User: A phenylalanine near the N-terminus sits in a largely helical, isoleucine-rich site on the central glycolytic genes regulator from Clostridia. How does this 92-residue minibinder meet it?

Target: MNYFIEIQKIIAPEISEIIEKRYSILLTIKYNQPVGRRNIAYLLDETERWVRSELDILKKQNLIKVEPQGMSVTKEGEEILNQISVYMEELKGLNMLSRELETMLGVKKVIIVPGDCEKKPEVLKEMGRKAFEYIKGYIRDNSIIAVTGGTSTMAVAENAKDLDKKEVVVVPAIGGNNGSHATQANAVAEKLAAKINASYYPLYLPQNINEEMLKTMLADPNISKVVDLIDRADIFIFGLSTFEQIAKKRKLDDEMKNNLKRKGAFAEAFGYYFNKKGEVIHKSGSIGIKIEGYGNISTVVCIAGGLIKAEAIISINKGKEKNILVIDEKVGEQIYNIGRSMNNGY

Starting binder: SSLADLIKAFIKFLKALSEAVEKGETSPEAKKRFKEFKKEFKKLKKSGDSSSEYKASKANIKRAFKIAKLYIRFFLPDLAPEYDEIEDDLKN

In silico complex, binder last:
Amino acid sequence: MNYFIEIQKIIAPEISEIIEKRYSILLTIKYNQPVGRRNIAYLLDETERWVRSELDILKKQNLIKVEPQGMSVTKEGEEILNQISVYMEELKGLNMLSRELETMLGVKKVIIVPGDCEKKPEVLKEMGRKAFEYIKGYIRDNSIIAVTGGTSTMAVAENAKDLDKKEVVVVPAIGGNNGSHATQANAVAEKLAAKINASYYPLYLPQNINEEMLKTMLADPNISKVVDLIDRADIFIFGLSTFEQIAKKRKLDDEMKNNLKRKGAFAEAFGYYFNKKGEVIHKSGSIGIKIEGYGNISTVVCIAGGLIKAEAIISINKGKEKNILVIDEKVGEQIYNIGRSMNNGY
Amino acid sequence: SSLADLIKAFIKFLKALSEAVEKGETSPEAKKRFKEFKKEFKKLKKSGDSSSEYKASKANIKRAFKIAKLYIRFFLPDLAPEYDEIEDDLKN
Repeated sequence: MNYFIEIQKIIAPEISEIIEKRYSILLTIKYNQPVGRRNIAYLLDETERWVRSELDILKKQNLIKVEPQGMSVTKEGEEILNQISVYMEELKGLNMLSRELETMLGVKKVIIVPGDCEKKPEVLKEMGRKAFEYIKGYIRDNSIIAVTGGTSTMAVAENAKDLDKKEVVVVPAIGGNNGSHATQANAVAEKLAAKINASYYPLYLPQNINEEMLKTMLADPNISKVVDLIDRADIFIFGLSTFEQIAKKRKLDDEMKNNLKRKGAFAEAFGYYFNKKGEVIHKSGSIGIKIEGYGNISTVVCIAGGLIKAEAIISINKGKEKNILVIDEKVGEQIYNIGRSMNNGY
Repeated sequence: SSLADLIKAFIKFLKALSEAVEKGETSPEAKKRFKEFKKEFKKLKKSGDSSSEYKASKANIKRAFKIAKLYIRFFLPDLAPEYDEIEDDLKN
């Protein structure tokens, strides 16, 4: 317990509010640089006058630099951002919330990023950065990393850095057709591999393959090689969607939608539909990570944000003792509230 | 106690800083209170007992000065030399 933090919260809460706003400005610049004052004001939903005043202060402090093409964060600004991140976590009680959620869900680790990724896109990018910073310590020479598609996993890939590790391989966790999700998995894998200087092997498959077609395609050494890499993944990074989100995104026909709904479909992740209890009710017809092999993967990262996903995050992650969950503050608070209500089910 | 005096000095610094921030003014008072907070830290450390209040509270005290560094950086940059004087003392 840090009694100086508690004293500060009581005596001078307005100081914390200003630091939080300057954190938001610096973070917005970091993820949009080079960026102009008008765009910063728009992204923050603040007046240009207020933003100008704050930017003048940050410039005087050498935390940002102003050039003809726009503003960017200095090296000193990057270092201060890291210090503010730790301060914000303590101020908001996010370390305590993380430990409560780890216990409640039975997962290895919960990483909570301040803010609301539905309101501020830079929060999702910071979630991706923090996810990568955590898992980089698990990446070894010859590591195999499997990733799913989606904006959350792309945030991880976009914010990754070179690790100076040899023979690292990145593969999509779901083979795909020209559909949205499988194609995105290949794109996420390619981006991550480029960022960490790893090899990338795509997996392209026709939609709705049958058993005979699958057997024929697995006879192709190039396809079977990638499937073998997926089966031997050391690190698995995935996002998730509610059933309603994925049904709309994939334009499921009414028959499929009604069938899945009748089976209790509640969430989708890595080619599987789950009910509210987290039980698998349907597997898509694609090739990828097998649920039977999930327990053999040494490092599993679920990255997800947004209030509507709170129950889906619980359903997929509860009891997954190896899972590392990366979420925003808003969904973290909602998960906590839901878990308390379930314990008090009177 | 010396720790209680340190806490009181920190409270006075925060109050003076909060007032200056609300008024948008430079704050001779906040600067004065930071110097007093720094003085109380030096007295607590110099009390000469490595098993004392200082050693038991060292992690909390280091965190208080890290917070003060952020406040100085954002609100009172003229105090950076005052903070820098104690940075090595905080490591030991």

Expert: That is target F4, touched by binder I7 and F10 on helix 1 and N60 and A64 on helix 3. Farther along, binder Y71, F74 and F75 gather around target I19. All structures and binding outcomes here are computed predictions, not measurements.

User: What do the binder edits L14V and A80K do?

Expert: L14, on helix 1, rests against target Q8, while A80, on helix 4, has no steady target contact. The design comes out ahead in the prediction and becomes the working design. V14 meets target I11, and K80 stays off the interface. Valine may suit that nonpolar neighbour, but neither edit is tested alone.

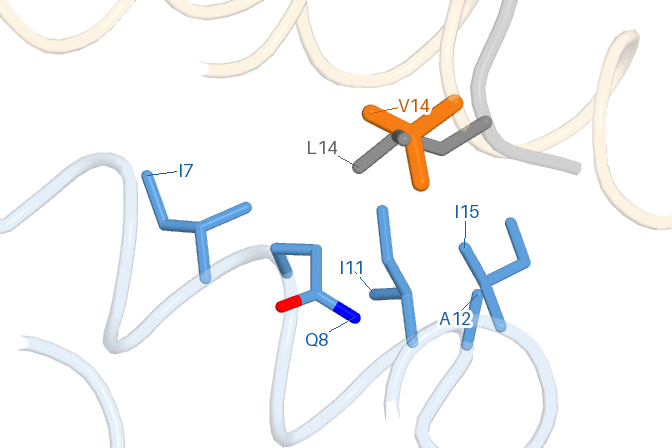
L14V is shown near target Q8 and I11, with the old side chain gray, the new one orange and target residues blue. In every panel, a dashed line is a polar contact in that particular model; the text follows the consensus of the predictions, so the two can differ.

User: What about L3I with F74Y?

Expert: L3, on helix 1, grazes target Y3. F74 lies against target I19, R22, L63, I80 and I84, and its backbone hydrogen-bonds to target Q61. This pair falls far behind in the prediction, with no reliable placement on the target. Tyrosine's hydroxyl may be unwelcome in that mostly greasy pocket, though L3I could contribute.

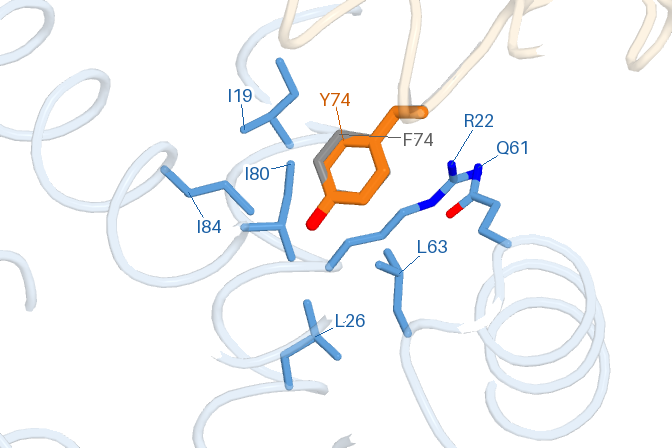
F74Y is shown among target I19, R22, L63, I80 and I84.

User: And S18T with R63L?

Expert: S18, on helix 1, hydrogen-bonds to target E14. R63, on helix 3, touches target N2 and forms a salt bridge with target E90. The prediction puts this design behind. Both replacements keep their neighbours but lose those polar bonds, which may outweigh new hydrogen bonds from binder N60 to target N2.

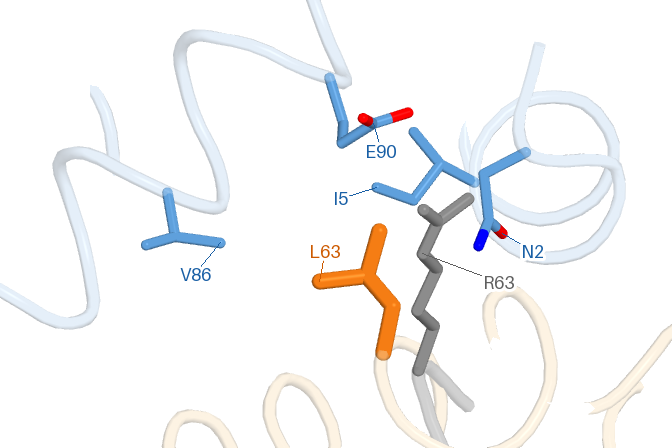
R63L is shown beside target N2 and E90.

User: How do N60Q and F74V fare?

Expert: N60 leans on target Y3 and F4, and F74 occupies the greasy pocket. Together the edits come out ahead in the prediction and are kept. Q60 only brushes target M1, Y3 and F4. V74 gives up the pocket contacts, while its backbone bonds to target R22 and Q61, and binder F10 gains target I7. With so much packing lost, the contacts do not readily explain the gain.

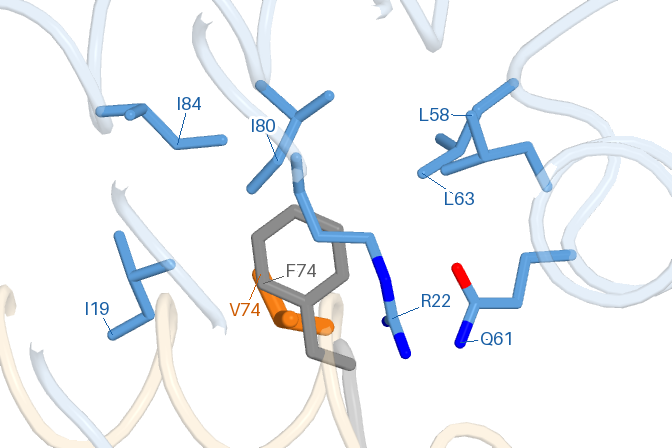
F74V is shown with target I19, R22, Q61 and L63.

User: What happens with V14Y?

Expert: V14 sits against target Q8 and I11. The design lands far behind in the prediction and has no dependable bound arrangement. The ring is probably too bulky for a spot that accepts leucine or valine.

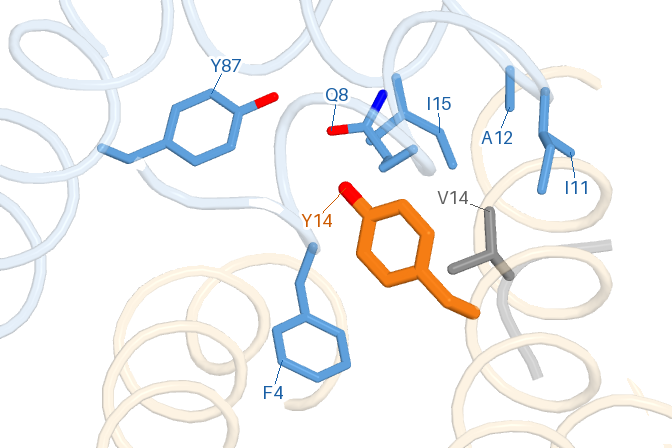
V14Y is laid onto the earlier design's pose, near target Q8, I11 and A12.

User: And F10Y with S18V?

Expert: F10 contacts target F4 and I7, and S18 bonds to target E14. In the prediction, this pair comes out far behind. Y10 keeps only target F4, while V18 touches target E14 and I15 without the hydrogen bond. Binder E22 also sits near the like-charged target E14. Losing serine's bond may hurt, as with S18T, but neither design isolates it.

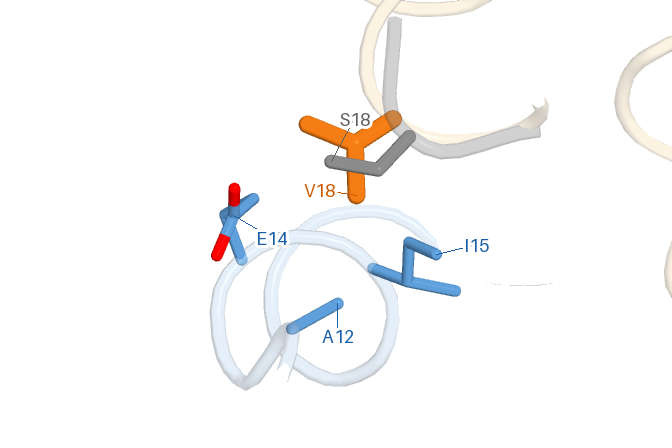
S18V is shown beside target E14 and I15.

User: What about L17A and L70A?

Expert: L17, on helix 1, covers target I15, and L70, on helix 3, meets target I80, I84 and Y87. The prediction leaves the design far behind, without a trustworthy pose. Trimming both leucines probably removes needed hydrophobic surface, though their shares are unknown.

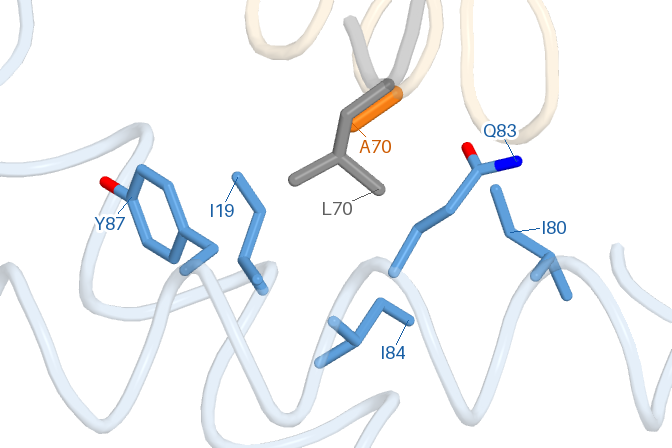
L70A is overlaid on the earlier design's pose, by target I80, I84 and Y87.

User: How about L17F with Q60R?

Expert: L17 rests on target I15, and Q60 skims target M1, Y3 and F4. This design comes out far behind in the prediction, and its placement is too uncertain to read contacts. Phenylalanine may crowd target I15, or arginine may fit poorly here.

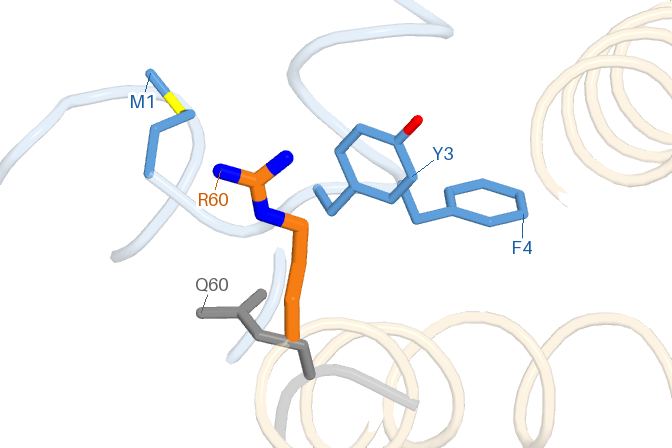
Q60R is shown with target M1, Y3 and F4.

User: What does Y71F do?

Expert: Y71 hydrogen-bonds to target Q8 and lies against it and target I15 and I19. The edit puts the design behind in the prediction. F71 retains that packing and adds target Y87, but cannot make the bond, which suggests the hydroxyl matters.

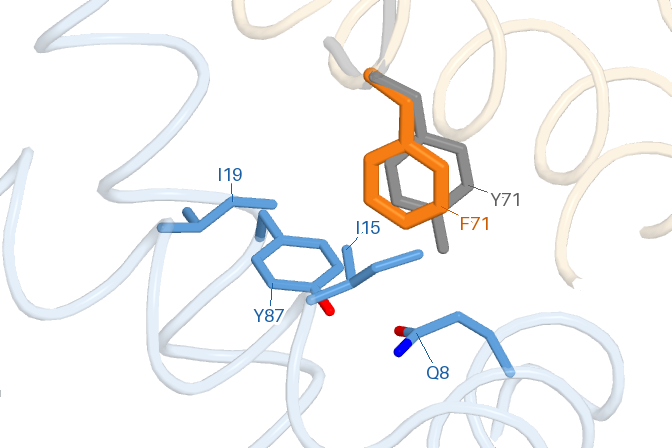
Y71F is shown among target Q8, I15, I19 and Y87.

User: And R63M with R73Y?

Expert: R63 currently touches target N2. R73, on helix 3, forms a salt bridge with target E79 and contacts target I80. The pair comes out behind in the prediction. M63 reaches target N2, I5 and E90, while Y73 meets target E76 and I80 without a salt bridge. Removing positive charge beside those glutamates may be the cost.

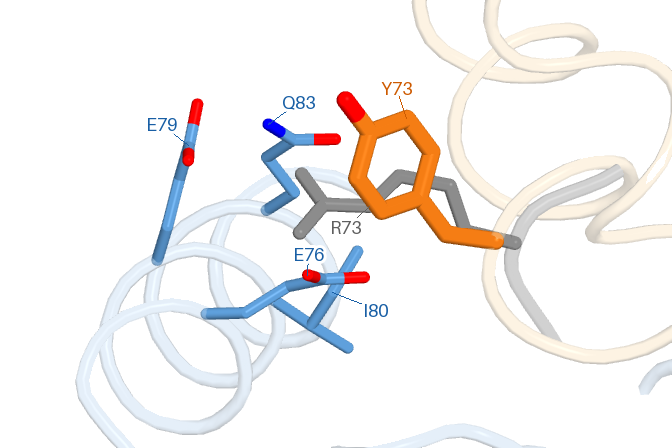
R73Y is shown near target E76, E79 and I80.

User: What about R63F alone?

Expert: Again, R63 starts against target N2. This design comes out ahead in the prediction and becomes the working design. F63 spans target N2, V86 and E90, while binder Q60 gains hydrogen bonds to target N2 and contact with target Y3. The flat ring may cover this patch better and help settle the target's N-terminus.

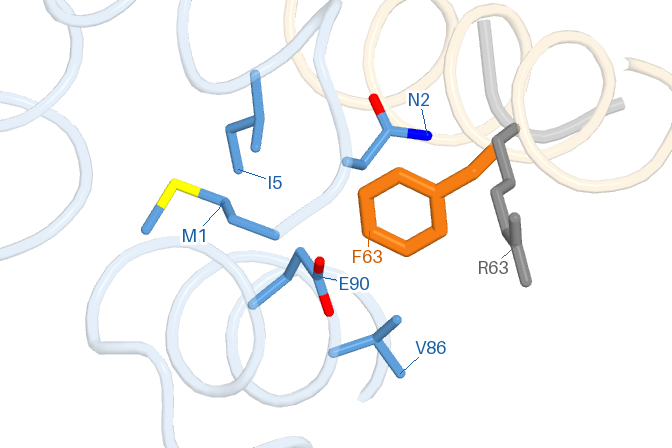
R63F is shown with target N2, V86 and E90.

User: How do I67M and V74L fare?

Expert: I67, on helix 3, touches target F4, I5 and Y87, and V74 bonds through its backbone to target Q61. The prediction places the pair ahead, so both carry forward. M67 trades target Y87 for Q8, L74 keeps the backbone bond, and binder V21 gains target I15. Flexible methionine may fit the target helix more comfortably, though either edit could be responsible.

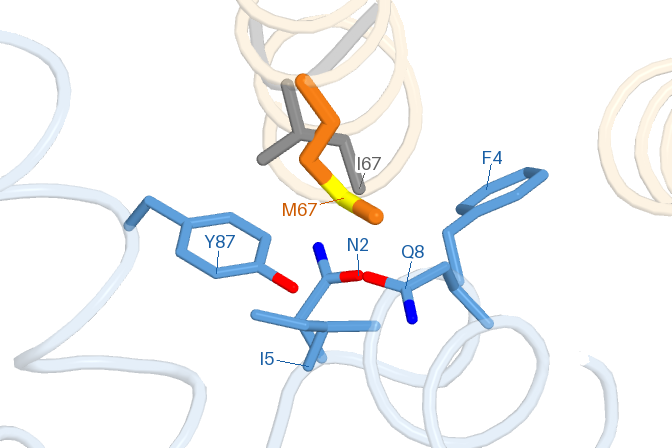
I67M is shown beside target F4, I5, Q8 and Y87.

User: And A59G with L70F?

Expert: A59, on helix 3, grazes target N2, and L70 now meets target I19, I84 and Y87. The design ends up far behind in the prediction. Both positions keep their partners, so contacts leave this unexplained. Glycine might loosen the helix, or the ring might fit awkwardly.

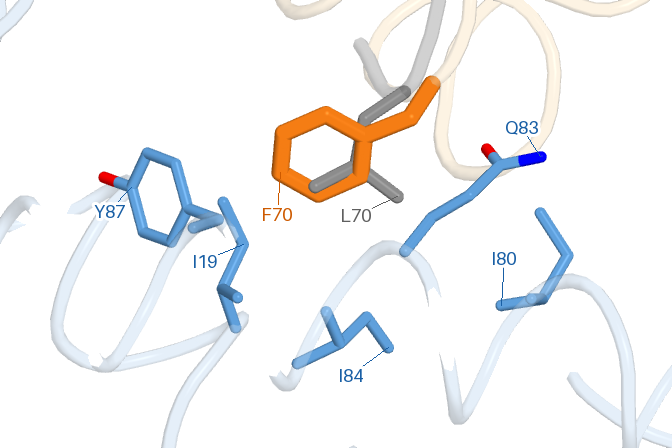
L70F is shown among target I19, I84 and Y87.

User: What does Q60R do alone?

Expert: Q60 now lies against target N2, Y3 and F4, hydrogen-bonding to the first two. The design comes out about level in the prediction, and the working design keeps glutamine. R60 loses the side-chain bonds but retains the packing and its backbone bond to target N2, which may be enough. That points toward L17F in the earlier pair, although the surrounding sequence has changed.

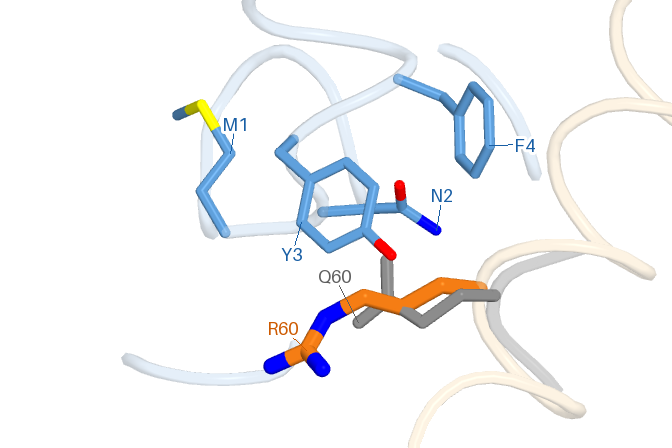
Q60R is shown with target N2, Y3 and F4.

User: What about V14Y with Q60L?

Expert: V14 contacts target Q8 and I11, and Q60 has the same packing and bonds. This pair comes out far behind in the prediction. Y14 adds target A12 and I15, bonding to the backbone of A12, while L60 keeps its neighbours without hydrogen bonds. Binder S57 and I61 lose target Y3 and F4, respectively. Given its result alone, tyrosine is the likelier culprit, perhaps wedging the interface apart.

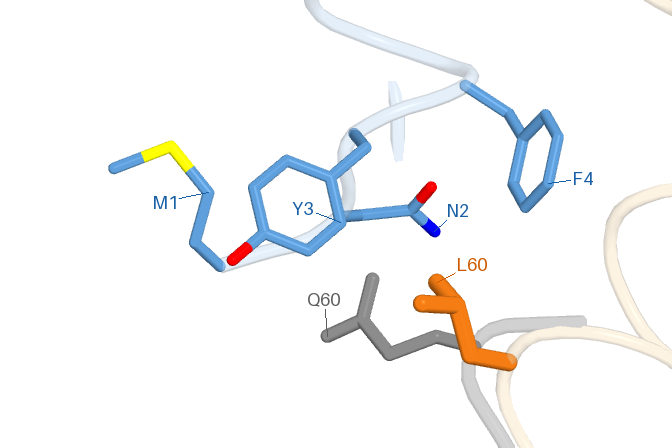
Q60L is shown beside target N2, Y3 and F4.

User: Which design is best overall?

Expert: The working design with L14V, N60Q, R63F, I67M, F74L and A80K. It comes out far ahead of the start in the prediction, with a confidently modelled interface.

Final binder: SSLADLIKAFIKFVKALSEAVEKGETSPEAKKRFKEFKKEFKKLKKSGDSSSEYKASKAQIKFAFKMAKLYIRLFLPDLKPEYDEIEDDLKN

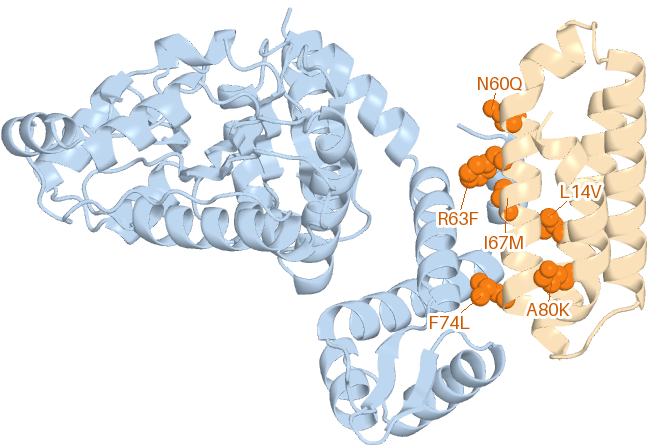
The final complex is shown with the target pale blue, the binder pale orange and side chains that differ from the start as orange spheres.

User: What does this target want from a binder?

Expert: The predictions favor a closely fitted hydrophobic face on two helices. Binder I7, F10, I61, A64 and M67 surround target F4. Binder L17, V21, Y71 and F75 cover the stretch from target I15 to I19, and binder L70 reaches target I84 and Y87.

On the binder, they favor a compact nonpolar side chain at 14, phenylalanine at 63, and tyrosine at 71 to bond with target Q8. Serine at 18 facing target E14 and arginine at 73 near the target's glutamates also look useful, on evidence from paired edits. Position 60 accepts glutamine or arginine, and 74 accepts valine or leucine, with its backbone bonded to target Q61.

The clearest things to avoid are tyrosine at 14 and loss of the hydroxyl at 71. Designs with tyrosine at 10 or 74, or with alanine or phenylalanine at 17 or 70, also come out far behind in the prediction, though each carries a second edit that may share the blame.